# Fitting a minibinder to a winged helix DNA-binding domain protein

The surface this binder covers is mostly helical, mixing aromatic and aliphatic side chains with acidic residues and a short loop. It belongs to a winged helix DNA-binding domain protein from Pseudomonadota. The 64-residue minibinder meets it chiefly through its second helix.

Target sequence: MDLEESLRCLQWHMWFRWREESQKSGSMDLTATELDYLYLVIAAEKPLRLADLADQMRVSRASASVMVRKLHLGGYLDKLSDSADGRSVLLAPTAKCSALIAEEKSIYAETAERISRALTPDELEDLDRLLKKARGSLECS

Starting binder: SEELERMERRLERLEEELAALAERYEEAEAKEEKRYTAWLYFKVAVKYITALMAYKKALEEAAQ

This is the structural model for those sequences.
């Protein structure tokens, strides 16, 4: 029974994909805190002000200002003028930021698509059903 | 040595960060928050494994 080996092979595949995509995106050059800042900006329904970001990160405005400056210089954030309030600056993600935060979704989508090509429709349906059953077992403790 | 001690401090910091992210993952209720937290965890885990491999190599060199 090779389930254990199959799990190791899948794990190694995902590991190589994560490493490869992280090198392209540069996500490994960022700390978890820096990534949290970018995630909040991407997840925001509307562009955020510095004060909003500081509040959500639960840090001082001075700390948030230093971080935003670093991320802007790194090409992850744009500063936009707020046309309704000329004294304010809005923060928007760049294409570089968007690609970095989408990395996880892209890796899984690509891997799932490659697996789907290797299987018949019936095999894929069975695999999905069995994986959902197995996942339920791992999530229920 | 000073270099080995620096590596040990970095490993300890990364271990603490991983523990905090694991706790954050368990506490998150939304699927999107869990996915993002897991992604963060893997980023830090890669850094930890890389640092651990460098540390083990440095230990082997010091033992020669």
């Amino acid at each position: 029974m090779d389930l254990e080996e199959s799990l190791r092979c899948l794990q190694w595949h995902m590991w190589f994909r994560w490493r490869e995509e992280s090198q392209k995106s540069g996500s490994m050059d960022l700390t978890a805190t820096e990534l949290d800042y970018l995630y909040l900006v991407i997840a925001a329904e509307k562009p955020l002000r510095l004060a909003d970001l500081a509040d959500q990160m639960r840090v001082s405005r001075a700390s948030a200002s230093v971080m935003v400056r670093k991320l802007h210089l790194g090409g992850y954030l744009d500063k936009l003028s707020d046309s309704a309030d000329g004294r304010s600056v809005l923060l928007a993600p760049t294409a570089k930021c968007s690609a970095l935060i989408a990395e996880e979704k892209s890796i899984y989508a690509e891997t799932a698509e490659r697996i789907s090509r290797a299987l018949t429709p019936d095999e894929l349906e069975d695999l999905d059903r069995l994986l959902k059953k197995a996942r339920g077992s791992l999530e229920c403790s | 040595s000073e270099e080995l001690e620096r590596m040990e401090r970095r490993l300890e910091r990364l271990e603490e960060e991983l523990a905090a992210l694991a706790e954050r993952y368990e506490e998150a209720e939304a699927k999107e928050e869990k996915r993002y937290t897991a992604w963060l965890y893997f980023k830090v885990a890669v850094k930890y494994i890389t640092a651990l491999m460098a540390y083990k190599k440095a230990l082997e060199e010091a033992a020669q």

All structures here are predicted, and every verdict on binding is computed from them rather than measured. Each step modifies the parent sequence, the best design up to that point.

## Step 1

What do Y36R, K43R and K47Q do together in the binder's second helix?

They are predicted to improve binding, and all enter the parent sequence. R36 replaces the tyrosine's hydrogen bonds to target L35 and D36 with a salt bridge to D36. R43 retains the salt bridge to target E103 and trades a hydrogen bond with S22 for one with the L100 backbone. Q47 bonds to the target backbone at S27 as well as L30. No single substitution can take the credit.

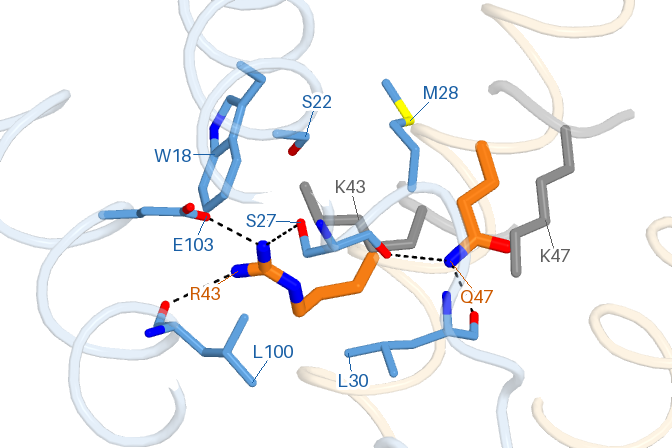
K43R and K47Q, with old side chains gray and new ones orange, near target residues including S27, L30, L100 and E103 in blue. Each close-up shows one of several predicted models, with close polar atoms joined by dashes; the text counts only contacts that most of the models share.

## Step 2

How does L21Q, in the first helix, fare?

Predicted binding is weaker, so the leucine stays. It only grazes target A32, whereas glutamine rests against it. A polar amide may be a poor partner for alanine's methyl group.

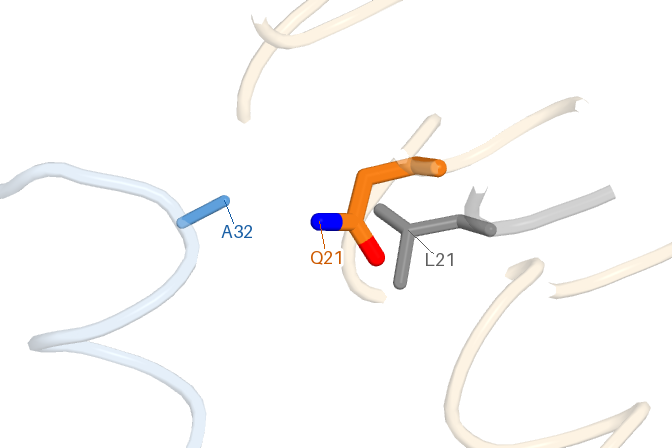
L21Q beside target A32.

## Step 3

What follows from E32K, a charge reversal in the second helix?

Computed binding hardly moves, and E32 remains. The glutamate hydrogen-bonds to target Y39, while lysine finds no lasting partner, suggesting that this bond is dispensable.

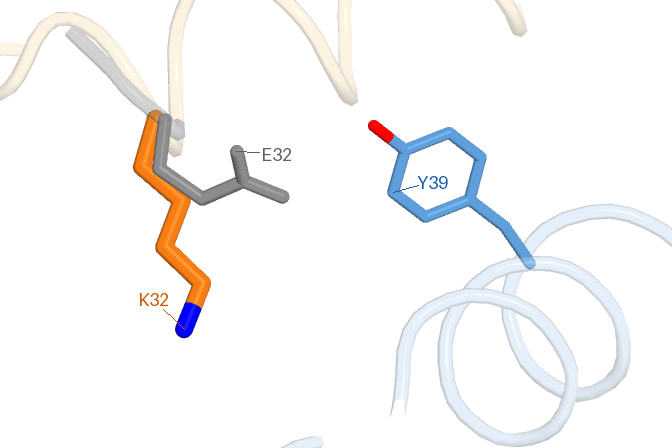
E32K beside target Y39.

## Step 4

What happens when L21I, L40Q and M53L alter both helices?

The result is a far poorer predicted binder and is discarded. In the parent sequence, L40 lies against target L35 and D36, while L21 and M53 merely brush target A32 and R19, respectively. The variant cannot be placed reliably on the target, so its contacts are unknown. Burying a polar glutamine is one possible cause.

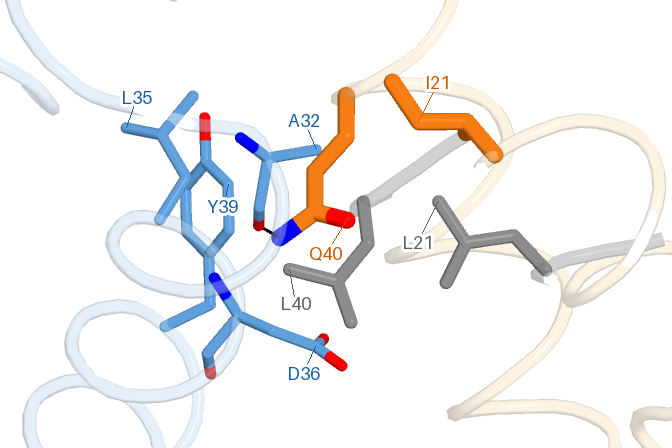
L40Q and L21I with target A32, L35, D36 and Y39.

## Step 5

How does F42K, replacing a ring with a charge in the second helix, affect the design?

Computed binding goes up, and K42 is carried forward. Like phenylalanine, lysine leans on target W18, but it adds a salt bridge to target E104. Its hydrocarbon stem and positive tip seem to suit this junction of aromatic and acidic surface.

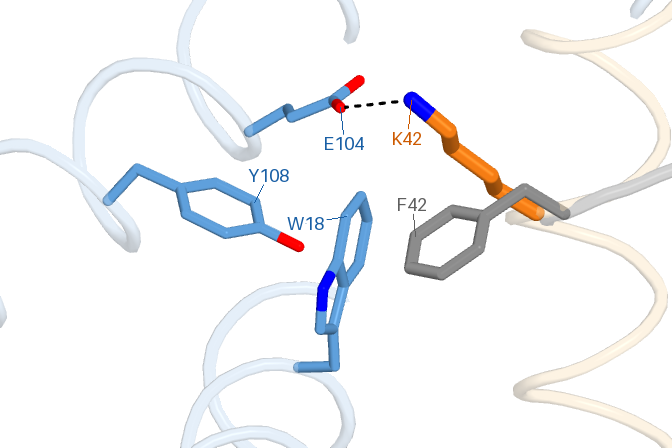
F42K with target W18, E104 and Y108.

## Step 6

What comes of combining R36K, V46I and T50V in the second helix?

Predicted binding is much weaker, and none is kept. K36 preserves the salt bridge to target D36. I46 adds target W15 and M28 to its W18 contact, and V50 touches target R19 as well as M28. These richer contacts do not explain the loss.

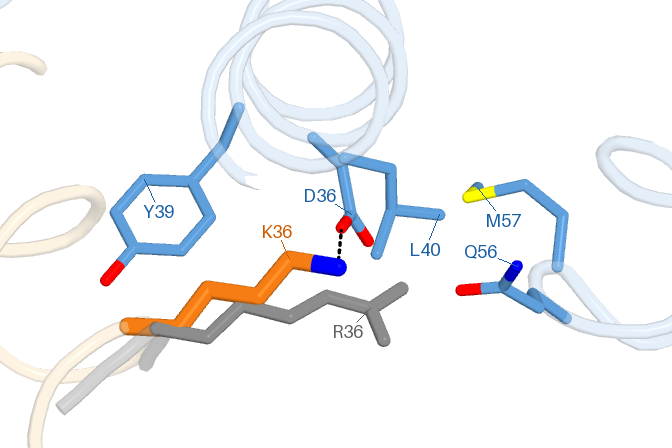
R36K with target D36, Y39 and L40.

## Step 7

What does restoring the original lysine with R43K do?

It is predicted to impair binding, so R43 stays. Lysine keeps the bonds to target E103 and the L100 backbone, but loses the E104 salt bridge and the packing against W18 and E103. Arginine's broad, flat tip probably serves more partners at once.

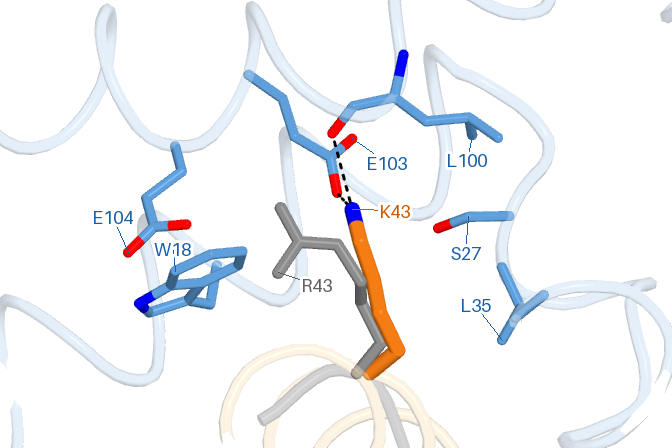
R43K among target W18, L100, E103 and E104.

## Step 8

How does the binder respond to L40I in its second helix?

It becomes a better predicted binder, and I40 joins the parent sequence. Isoleucine retains leucine's contacts with target L35 and D36 and also reaches A32. Nearby, binder W39 picks up target I42. Branching closer to the backbone may fit this patch more snugly.

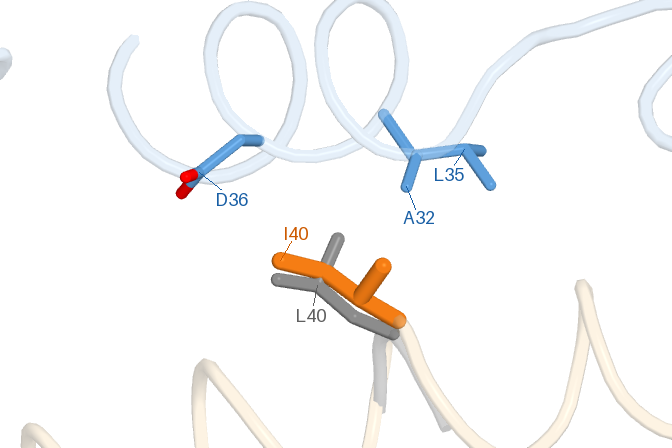
L40I with target A32, L35 and D36.

## Step 9

What is the effect of E17D in the first helix with R36K and Q47V in the second?

Computed binding goes down sharply, and the parent sequence stands. D17 gives up a faint contact with target T31 and A32. K36 still pairs with target D36 but leaves target L40. V47 touches target M28 yet cannot reproduce glutamine's bonds to the S27 and L30 backbone. That loss plausibly contributes, though it is not isolated.

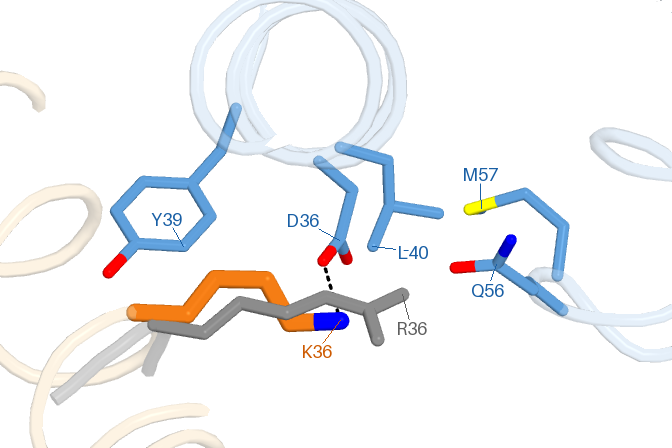
R36K near target D36, Y39 and L40.

## Step 10

Does E16R, in the first helix, change the prediction?

Predicted binding is about the same, and E16 is retained. Neither side chain engages the target consistently, which probably explains why either charge is tolerated.

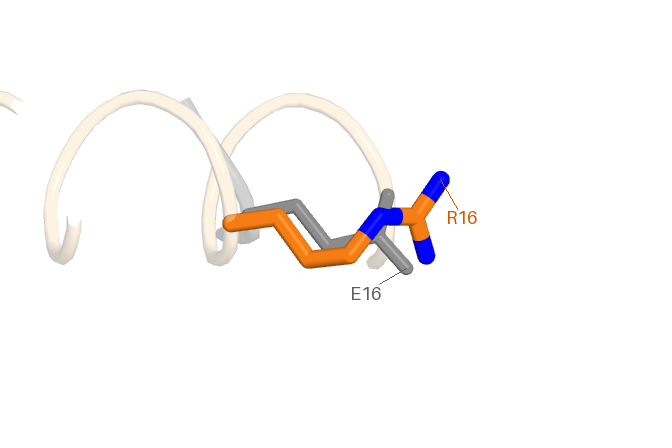
E16R, with no target residue near enough to draw.

## Step 11

How do R35Q, V44D and V46M fare together in the second helix?

They are predicted to be very harmful and are dropped. Position 35 only skims target Y39 either way. V44 sits against target A32, whereas aspartate makes just glancing contacts. M46 keeps target W18 but exchanges W15 for R19, S22 and M28. A charge on a nonpolar patch, extra bulk at 46, or both could be responsible.

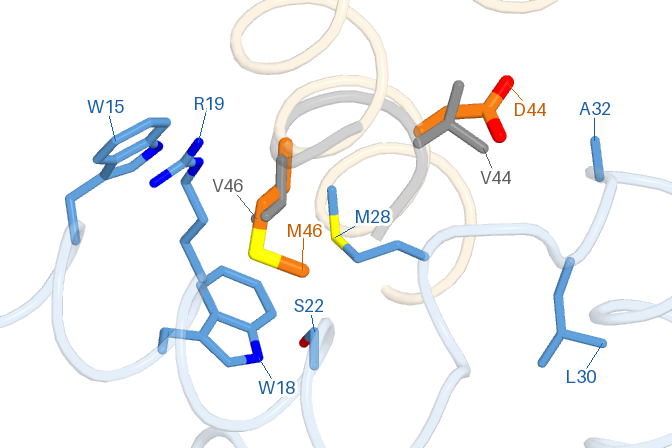
V46M and V44D with target W15, W18, M28 and A32.

## Step 12

What does I49K do farther along the second helix?

It is predicted to be harmless but brings no gain, so I49 stays. Both residues rest on target W15, suggesting that lysine's hydrocarbon stem can stand in for isoleucine.

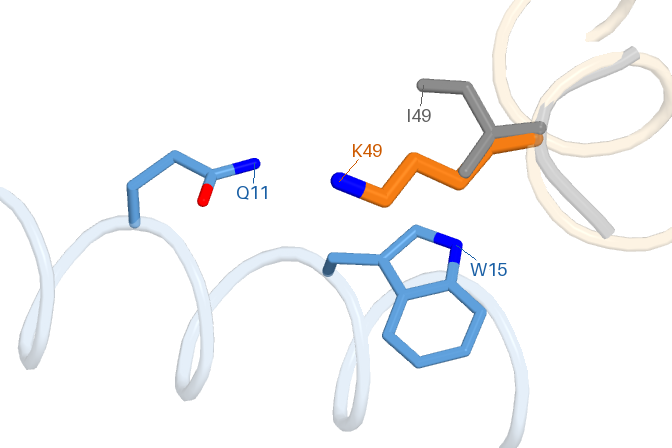
I49K with target Q11 and W15.

## Step 13

What happens with R36I alone?

Predicted binding is far weaker, and R36 remains. Isoleucine still touches target Y39 but loses target L40 and the salt bridge to D36. Charge and reach both seem to matter. The lysine combinations show that keeping this bridge does not by itself preserve predicted binding.

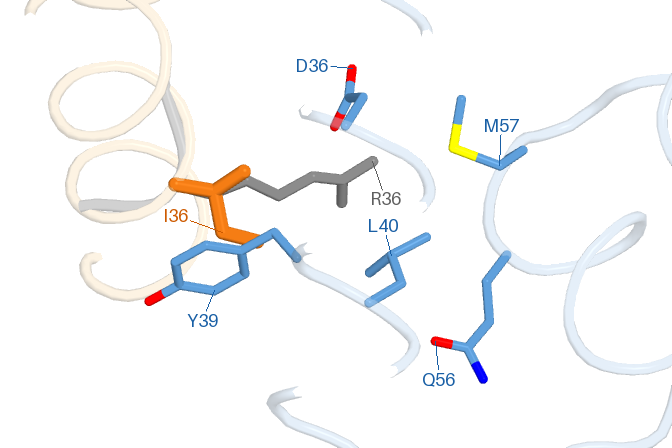
R36I with target D36, Y39 and L40.

## Step 14

How does E32K fare now that the parent sequence carries K42 and I40?

Computed binding is again essentially unchanged, and E32 stays. Lysine forfeits both a hydrogen bond and packing with target Y39, so these contacts appear to contribute little.

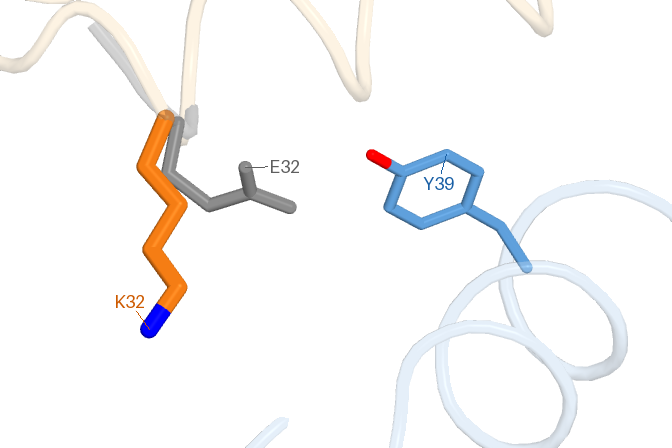
E32K near target Y39.

## Step 15

What does an aromatic ring bring to the second helix in Q47F?

It makes a poorer predicted binder, so Q47 is kept. Phenylalanine lies across target S27, M28, L30 and L35 but loses glutamine's hydrogen bonds to the backbone. Binder R43 also loses its salt bridge to target E103. Added packing apparently fails to repay these polar losses.

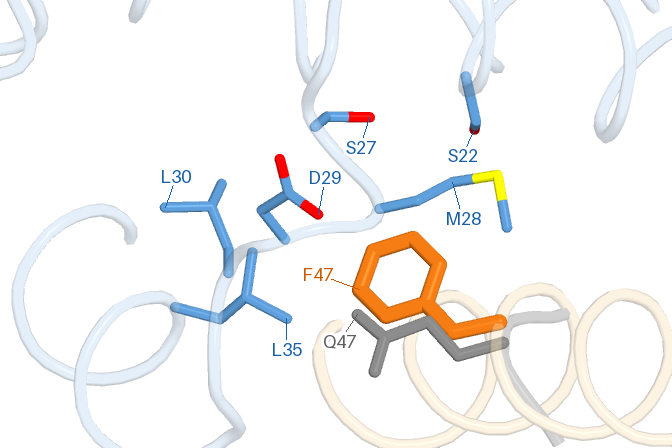
Q47F with target S27, M28, L30 and L35.

## Step 16

Does A30S, in the binder's loop, make a difference?

Computed binding stays level, and the substitution is not adopted. Neither alanine nor serine has a persistent target contact, so the added hydroxyl probably has little to act on.

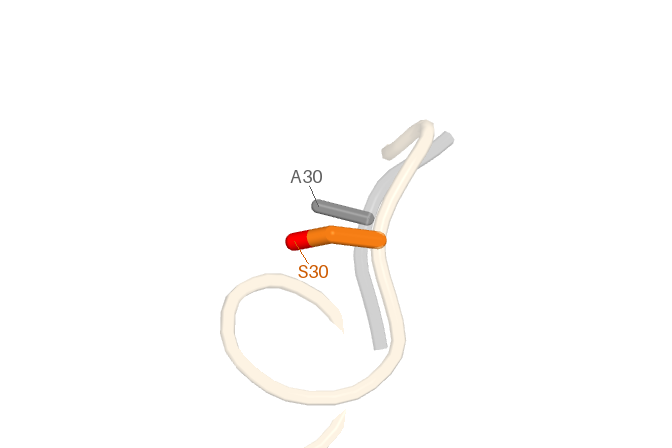
A30S, with no target residue close enough to show.

## Step 17

What does R43K do with I40 in place?

Once more it is predicted to be harmful, and arginine stays. Lysine holds on to target L35, L100 and E103 but loses W18 and E104. The repeated pattern supports the idea that arginine's wider reach matters.

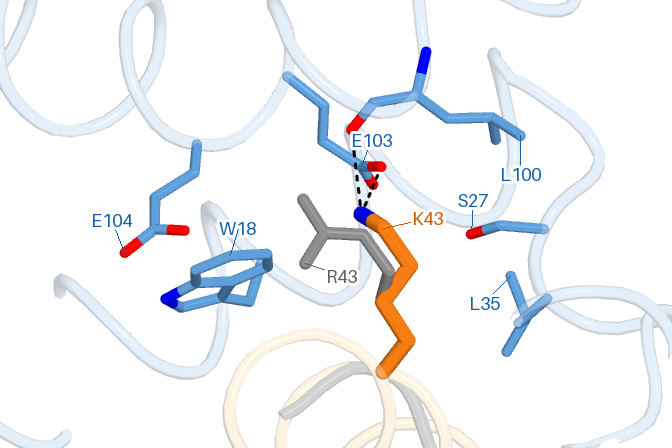
R43K with target W18, L35, L100, E103 and E104.

## What the target wants from a binder

The best design comes from step 8 and carries Y36R, L40I, F42K, K43R and K47Q. It is a far better predicted binder than the starting design, with a confidently modelled interface.

Final binder: SEELERMERRLERLEEELAALAERYEEAEAKEEKRRTAWIYKRVAVQYITALMAYKKALEEAAQ

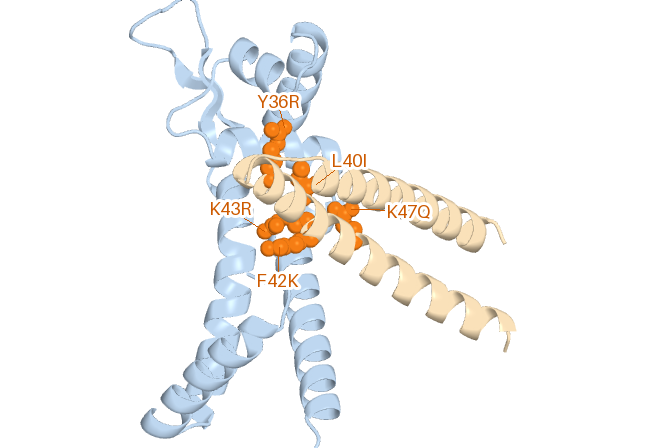
The final complex, with the target pale blue, the binder pale orange and side chains that differ from the start as orange spheres.

The predictions favor a helix that presents positive charges to the target's acids: arginine at binder position 36 for D36, lysine at 42 for E104, and arginine at 43 for E103 and E104. At 47 they favor glutamine, which hydrogen-bonds to the target backbone at S27 and L30.

Nonpolar residues fill the spaces between. Isoleucine is preferred to leucine at binder position 40, against target A32 and L35. Binder W39 covers target L35, Y39, I42 and L100, binder V44 meets target A32, and binder V46 meets target W15 and W18, although none of these is tested alone.

The predictions argue against isoleucine at 36, lysine at 43, phenylalanine at 47 and glutamine at 21. Polar residues at 40 or 44, larger ones at 46 and lysine at 36 are suspect, but only from combined substitutions. Binder positions 16, 30, 32 and 49 tolerate the replacements tried.